# Side-chain replacements in a minibinder against a Knr4/Smi1-like protein

The target was a bacterial Knr4/Smi1-like domain-containing protein: MREIFEKYRLPKAYIDFLHKNKNGISQALFNAKDCKNYDGGAFYDLWNEDMLLEETFSDGPNYQIPLNIIDEIVIDSHEPSFFDEQMVKNMFAIGLSDSGFLCFNPHDNSLCVLHSDGFLTTIAPSFEFFINNIKRQ

The starting design was an 80-residue minibinder: LKRLVARARVMFEEMDDELWNLFSEEEKEVILEARFLIESGDDDDDVHLSPKFEMEFKIVLIAWEGRRRRLERRRRRRRQ

Predicted starting complex, target first:
Amino acid sequence: MREIFEKYRLPKAYIDFLHKNKNGISQALFNAKDCKNYDGGAFYDLWNEDMLLEETFSDGPNYQIPLNIIDEIVIDSHEPSFFDEQMVKNMFAIGLSDSGFLCFNPHDNSLCVLHSDGFLTTIAPSFEFFINNIKRQ
Amino acid sequence: LKRLVARARVMFEEMDDELWNLFSEEEKEVILEARFLIESGDDDDDVHLSPKFEMEFKIVLIAWEGRRRRLERRRRRRRQ
Repeated sequence: MREIFEKYRLPKAYIDFLHKNKNGISQALFNAKDCKNYDGGAFYDLWNEDMLLEETFSDGPNYQIPLNIIDEIVIDSHEPSFFDEQMVKNMFAIGLSDSGFLCFNPHDNSLCVLHSDGFLTTIAPSFEFFINNIKRQ
Repeated sequence: LKRLVARARVMFEEMDDELWNLFSEEEKEVILEARFLIESGDDDDDVHLSPKFEMEFKIVLIAWEGRRRRLERRRRRRRQ
């Protein structure tokens, strides 16, 4: 894990989370619009270390987003986007939403969802902000 | 788990041959195993998925949603 933390320059708040939460978190509720307005919240799963390292489809560890799930969708996108395939390859996935992969943006470590239709949505400015503002089920 | 089972049942009902052919053999195996586990119980409260398989199946559900939407857009274009 140390080599992975260094390679992806993972934030300390996330590393601390992994050490403190050996079982991850299932179905955490978080509202991306600053937590004042709860009506727009979504559910997120946060993986533990074993889940991160597991190779679910023999295509590499789960923290690497499988491009075959996303590539077909991006071809049909009609919106201008600065998102690209190389950026997705450098993303570190930490879990799931209902519609995509919860991951760190490699440029600034903001927390985002790469959706199944190819859109990238920033949901929190940092993991520290996210983890301090979830509701556990 | 109930939300996951509800999403799974929608996928099972809406799967057609064209959509099915977009999945890899490994993904198909996950779908078939999930269907077996979910439909073998007496009711939804009896469904038990291991944490590993649950994660695997959630990833397949994400793929299904994206592929279904793409296929729907293609079908609308063909009808026009």

The binder's fourth helix lay across a hydrophobic target patch containing Trp47, Phe57, Leu96 and Phe101, flanked by acidic residues such as Asp45, Glu54, Glu72 and Asp76. Its first helix reached target Asp98, and its third touched target Phe57.

Nothing was measured experimentally; all structures and binding effects were computational predictions. Each round was compared with the reference, meaning the best design so far.

## Round 1: Arg77 to Ser

Binder Arg77, in the fourth helix, only grazed target His78. The binder bearing Ser was predicted to perform like the reference. Ser made no lasting contact, and there had apparently been little to lose.

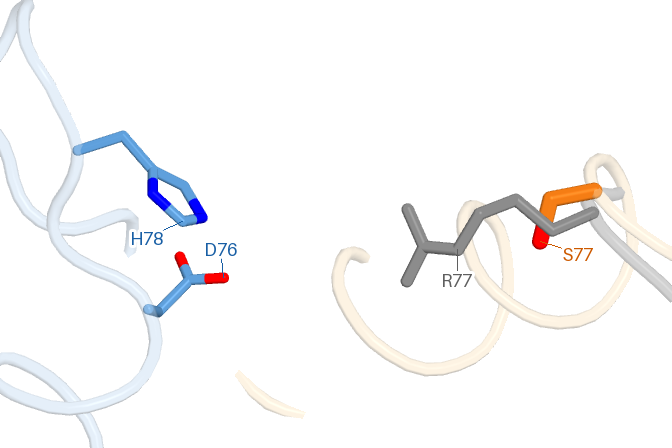
Arg77 to Ser near target Asp76 and His78, with the old side chain gray, the new one orange and target residues blue. Dashes in these pictures mark polar contacts in a single prediction; the text follows the consensus of the predictions, so the two can differ.

## Round 2: Glu56 to Leu and Arg73 to Asn

In the same helix, binder Glu56 rested against target Thr56 and Phe57, while Arg73 brushed target Asp76. Together, the replacements were predicted to be binding-neutral. Leu kept both contacts and Asn made none, suggesting that position 56 needed no charge.

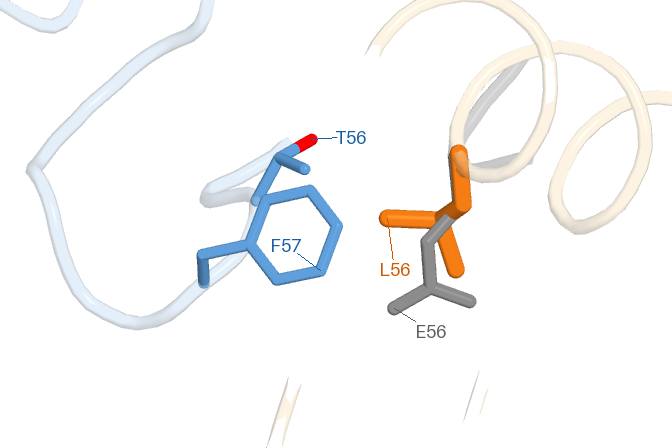
Glu56 to Leu beside target Thr56 and Phe57.

## Round 3: Glu26 to Leu

Binder Glu26, in the third helix, leaned on target Phe57. Predicted affinity following the replacement was essentially unchanged. Leu met the same ring, and its greater hydrophobicity brought no evident benefit.

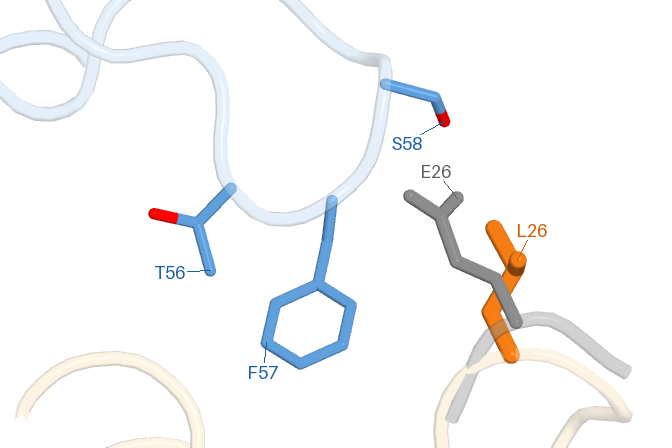
Glu26 to Leu near target Thr56, Phe57 and Ser58.

## Round 4: Met55 to Pro

Binder Met55, in the fourth helix, nestled against target Trp47, Met51 and Asn62. Set against the reference, the Pro variant fell short in the predictions. Pro reached only Met51, and binder Ile59 lost target Phe101. Proline is short and lacks a backbone NH, so it probably both underfilled the site and disturbed the helix.

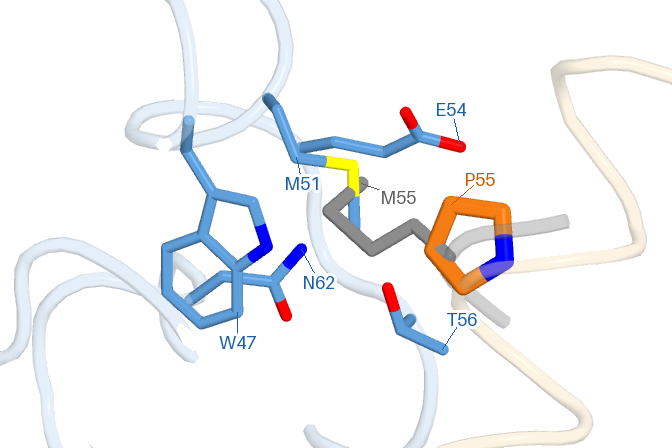
Met55 to Pro near target Trp47, Met51 and Asn62.

## Round 5: Arg3 to Ala and Glu56 to Met

Binder Arg3, in the first helix, hydrogen-bonded to target Gln27, touched Phe43 and formed a salt bridge with Asp98. Binder Glu56 lay against target Thr56 and Phe57. The binder bearing both replacements was predicted to match the reference. Met preserved the packing while Ala lost every contact, so Arg3 seemed dispensable here.

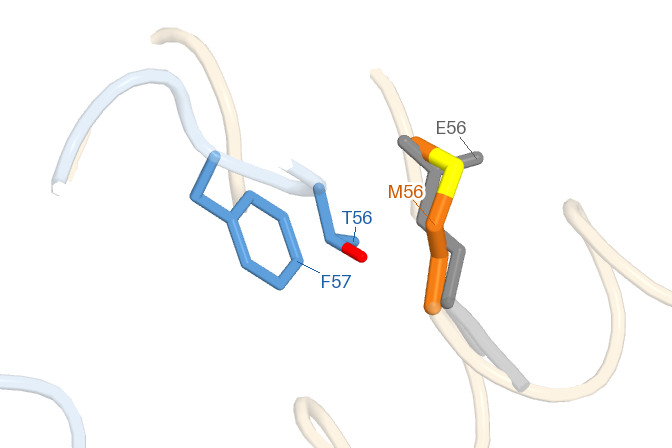
Glu56 to Met beside target Thr56 and Phe57.

## Round 6: Glu26 to Ser and Met55 to Pro

Binder Glu26 touched target Phe57, and binder Met55 touched target Trp47, Met51 and Asn62. This pair was predicted to hinder binding. Ser scarcely reached Phe57, and Pro again kept only Met51. Given round 4, the proline was probably sufficient explanation.

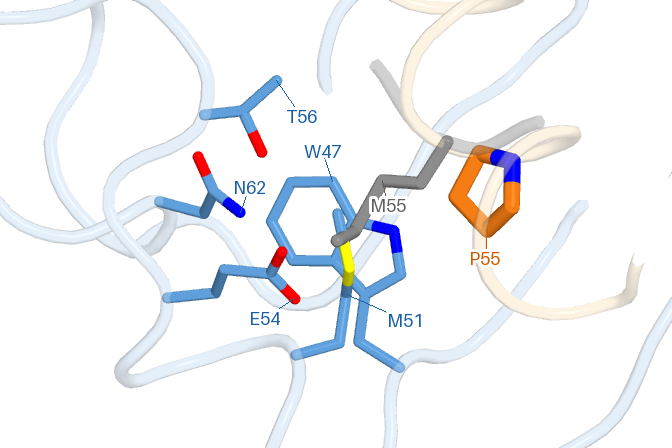
Met55 to Pro amid target Trp47, Met51 and Asn62.

## Round 7: Gly66 to Tyr

Binder Gly66, in the fourth helix, made glancing contact with target Ser116. Predicted affinity with Tyr turned out lower. Yet Tyr contacted target Ile69, Ile73, Phe101, His115 and Ser116, and hydrogen-bonded to the backbone of Leu114 and His115. Elsewhere, binder Arg7 lost its salt bridge to target Asp98, and binder Ile59 lost target Phe101. The ring may have shifted the binder, costing more than it gained.

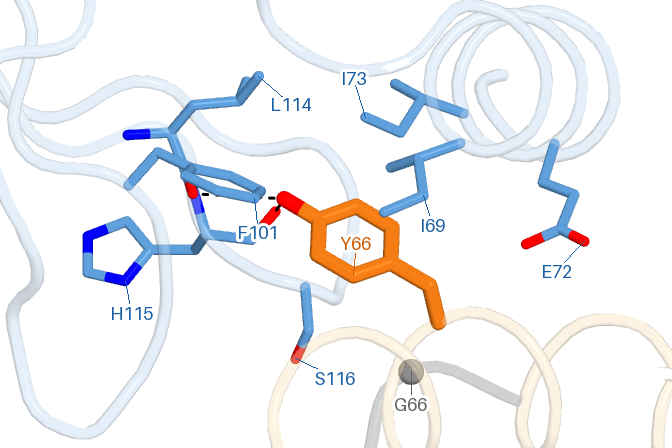
Gly66 to Tyr among target Ile69, Ile73, Phe101, His115 and Ser116.

## Round 8: Ile59 to Met and Ala63 to Gln

Binder Ile59 sat against target Phe57, Leu96 and Phe101, while Ala63, a turn further along, skimmed target Ile69. This pair stood level with the reference in the predictions. Met touched target Thr56 and Phe101, and Gln settled against Ile69, so gains and losses may have balanced.

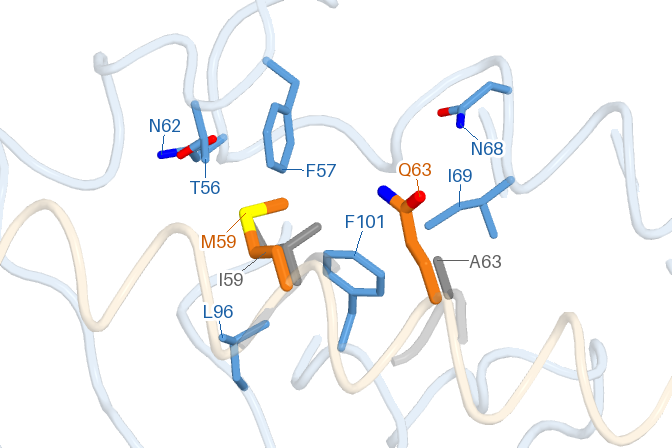
Ile59 to Met and Ala63 to Gln near target Thr56, Phe57, Ile69 and Phe101.

## Round 9: Glu26 to Ser and Ile62 to Pro

Binder Glu26 touched target Phe57, and Ile62, in the fourth helix, covered target Ser99 and Gly100. The binder bearing both replacements was predicted to underperform the reference badly. No reliable bound arrangement emerged. A proline within the main binding helix was the likelier cause, though it was not tested alone.

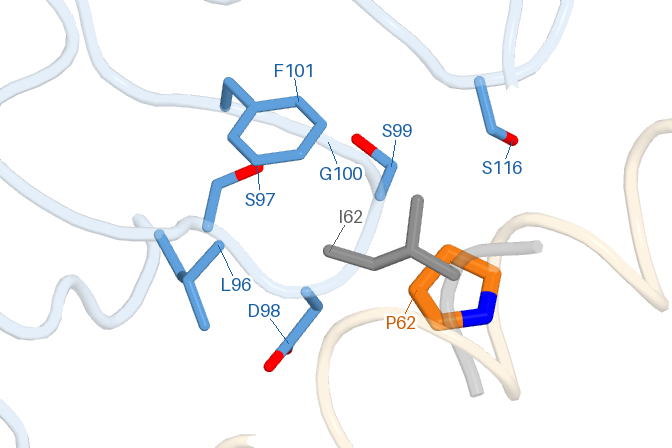
Ile62 to Pro near target Ser99, Gly100 and Phe101.

## Round 10: Ile62 to Thr

Binder Ile62 again began against target Ser99 and Gly100. Thr was predicted to hinder binding severely. The complex could not be modelled with confidence, leaving no contacts to interpret. Thr is branched like Ile but smaller and polar, so burying its hydroxyl may have been costly.

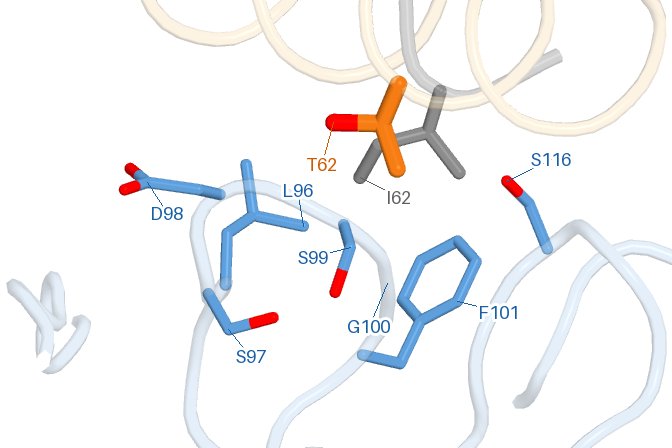
Ile62 to Thr near target Leu96, Ser99 and Gly100.

## Round 11: Glu26 to Lys and Lys58 to Glu

Binder Glu26 touched target Phe57, while Lys58, in the fourth helix, paired with target Asp45 and lay against Leu96. Predicted affinity following both replacements was lower. Lys26 kept Phe57 and hydrogen-bonded to the target Thr56 backbone, but Glu58 put negative charge beside Asp45. Trading a salt bridge for repulsion was the likely problem.

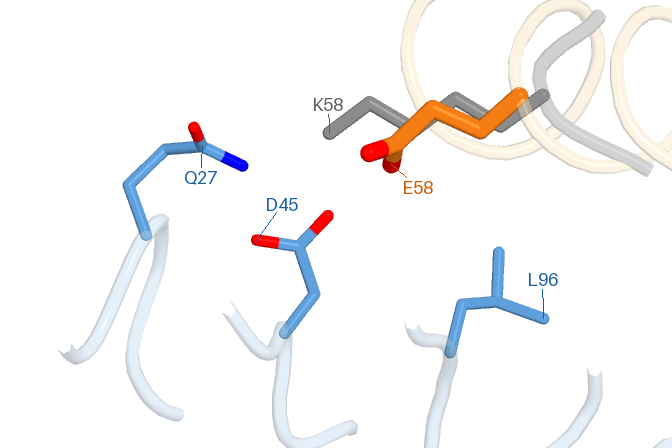
Lys58 to Glu near target Gln27, Asp45 and Leu96.

## Round 12: Leu1 to Met and Met55 to Leu

Binder Leu1, at the chain's tip, had no stable target contact, whereas Met55 touched target Trp47, Met51 and Asn62. This pair surpassed the reference in the predictions and became the new reference. Met1 remained unengaged, and Leu55 kept only Trp47. The contacts did not explain the gain, although the less flexible leucine may have suited the tryptophan better.

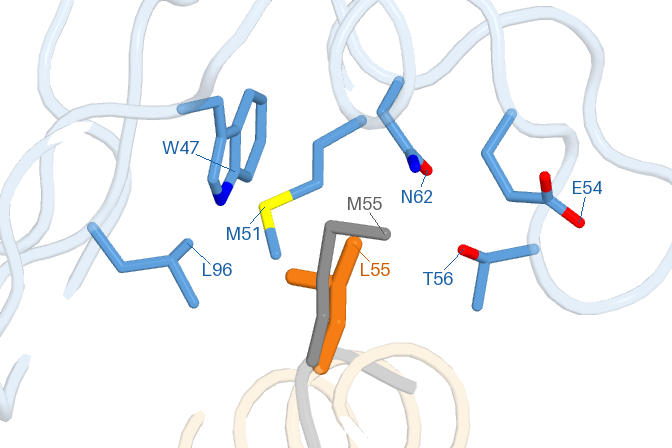
Met55 to Leu near target Trp47, Met51 and Asn62.

## Round 13: Glu56 to Gln and Ala63 to Leu

Binder Glu56 lay against target Thr56 and Phe57, and Ala63 had no persistent partner. The binder bearing both replacements was predicted to perform like the reference. Gln added a hydrogen bond to the target Thr56 backbone and Leu reached target Ile69, but these extra contacts apparently counted for little.

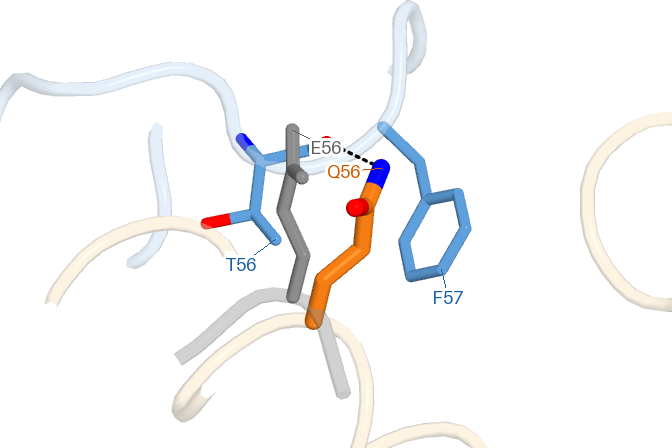
Glu56 to Gln beside target Thr56 and Phe57.

## Round 14: Arg3 to Ser and Gly66 to Asn

Binder Arg3 engaged target Gln27, Phe43 and Asp98, and binder Gly66 grazed target Ser116. The pair was predicted to hinder binding greatly. Ser3 lost all contacts, Asn66 hydrogen-bonded to Ser116, and binder Arg69 lost a salt bridge to target Asp117. Rounds 5 and 7 pointed to crowding at position 66, without isolating it here.

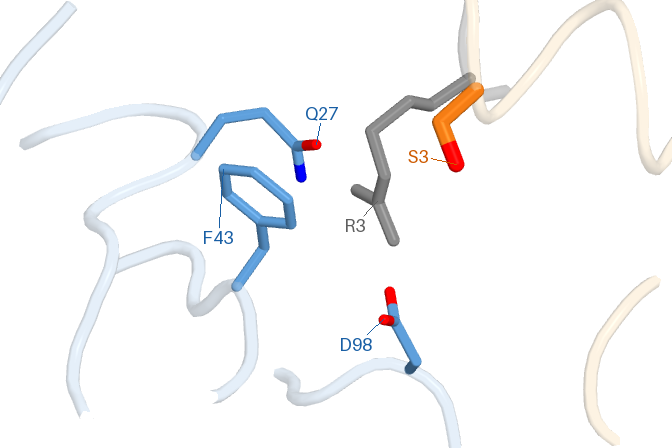
Arg3 to Ser near target Gln27, Phe43 and Asp98.

## Round 15: Ile62 to Val

Binder Ile62 now touched target Leu96, Ser99 and Gly100. Predicted affinity with Val turned out higher, and this design became the reference. Val exchanged Leu96 for target Phe101, and its backbone hydrogen-bonded to target Ser116. Being one carbon smaller yet still nonpolar, it probably let the helix sit closer.

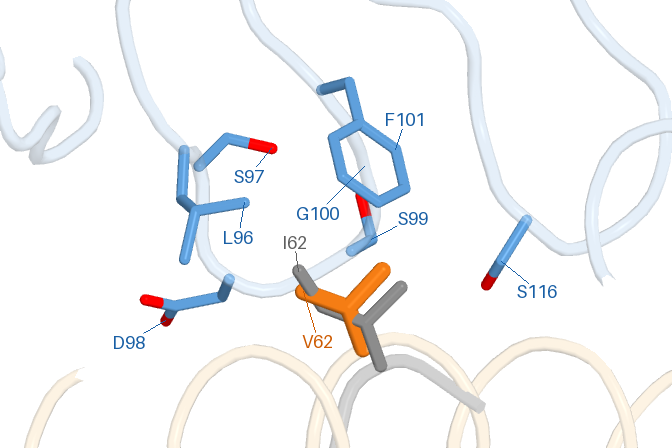
Ile62 to Val near target Ser99, Gly100, Phe101 and Ser116.

## Round 16: Leu55 to Asp

Binder Leu55 rested on target Trp47 and Met51. Set against the reference, the Asp variant fell far behind in the predictions. Asp retained only Met51, as Pro had. A short, charged side chain was presumably a poor partner for the tryptophan.

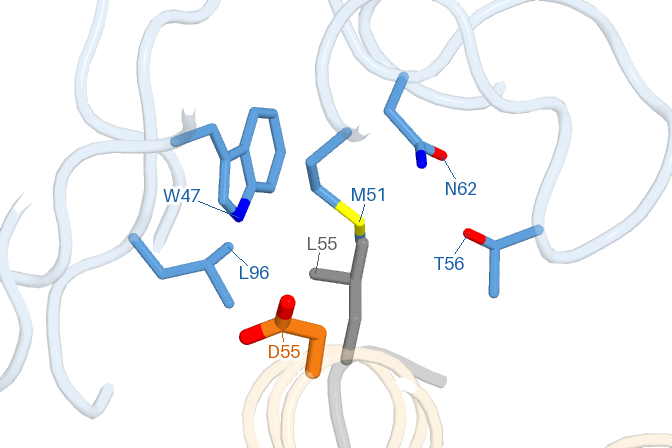
Leu55 to Asp near target Trp47 and Met51.

## Round 17: Val62 to Ile and Glu65 to Ser

Binder Val62 contacted target Ser99, Gly100, Phe101 and Ser116, while nearby binder Glu65 touched target Ser99. The binder bearing both replacements was predicted to underperform the reference. Ile kept those contacts and added target Leu96, whereas Ser65 merely brushed Ser116. Either the restored bulk or the lost Glu65 packing could have been responsible.

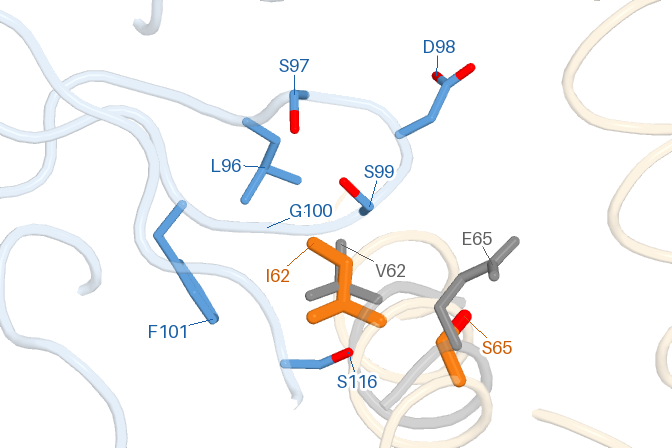
Val62 to Ile near target Leu96, Ser99, Phe101 and Ser116.

## Round 18: Glu56 to Gln and Val62 to Ile

Binder Glu56 touched target Thr56 and Phe57, and Val62 held the contacts just described. This pair was predicted to hinder binding. Gln again bonded to the target Thr56 backbone, while Ile regained target Leu96 but lost Phe101 and Ser116. Since Gln had been tolerated in round 13, Ile was the likelier cause.

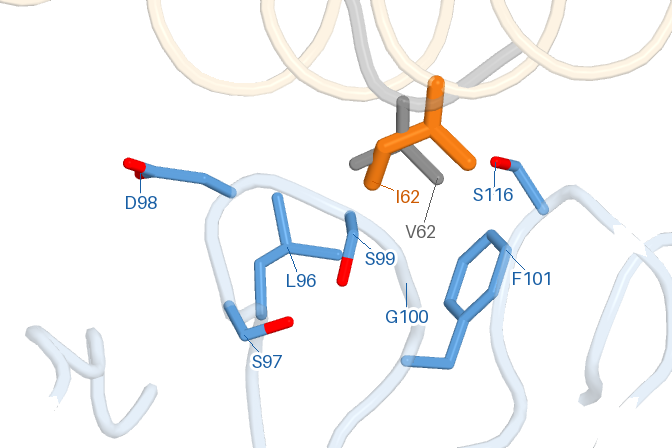
Val62 to Ile near target Leu96, Gly100, Phe101 and Ser116.

## Round 19: Glu56 to Met and Arg70 to Asn

Binder Glu56 touched target Thr56 and Phe57. Arg70, further along the helix, formed salt bridges with target Glu72 and Asp76 and bonded to the Ser116 backbone. Predicted affinity following both replacements was higher, making this the reference. Met kept the same packing, while Asn hydrogen-bonded to target Asp71 and the backbones of Asp71 and Asp117. Binder Ile59 and Ala63 also gained target Ile69. The shorter Asn may have allowed a snugger fit, though neither replacement was tested alone.

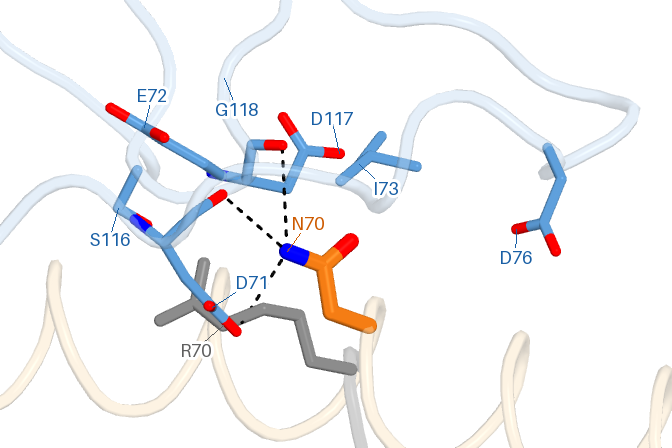
Arg70 to Asn among target Asp71, Glu72, Asp76 and Asp117.

## The final design

The best design came from round 19 and carried Leu1 to Met, Met55 to Leu, Glu56 to Met, Ile62 to Val and Arg70 to Asn. It was predicted to bind far better than the start, with a confidently modelled interface.

Its sequence was: MKRLVARARVMFEEMDDELWNLFSEEEKEVILEARFLIESGDDDDDVHLSPKFELMFKIVLVAWEGRRRNLERRRRRRRQ

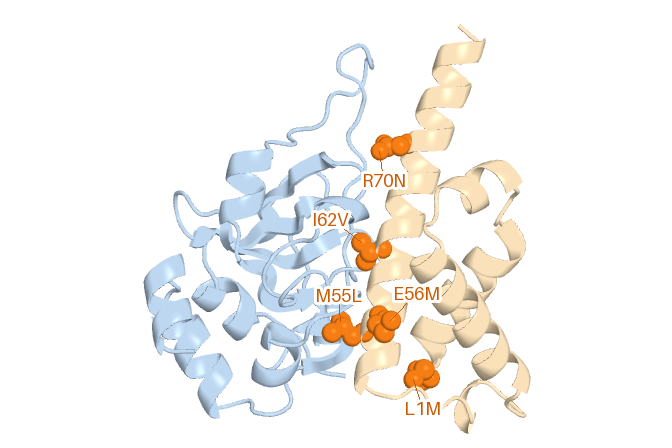
The final complex, with the target pale blue, the binder pale orange and side chains differing from the start as orange spheres.

## What this target wants from a binder

The predictions favored a closely seated fourth helix. Its core contacts were binder Leu55 against target Trp47, a hydrophobic residue at binder position 59 near target Phe57 and Leu96, and compact, nonpolar Val62 over target Ser99 and Gly100. Glycine was preferred at binder position 66, beside target Ser116.

Around this core, the predictions favored binder Lys58 opposite target Asp45 and, alongside Met56, binder Asn70 bonding to target Asp71 and Asp117. Binder positions 56, 63 and 77 appeared tolerant, as did Leu at 26.

They disfavored proline in the binding helix, Asp at 55, Thr at 62 and probably acid at 58 or added bulk at 66. Extra contacts alone did not reliably improve predicted binding; size and fit seemed to matter more.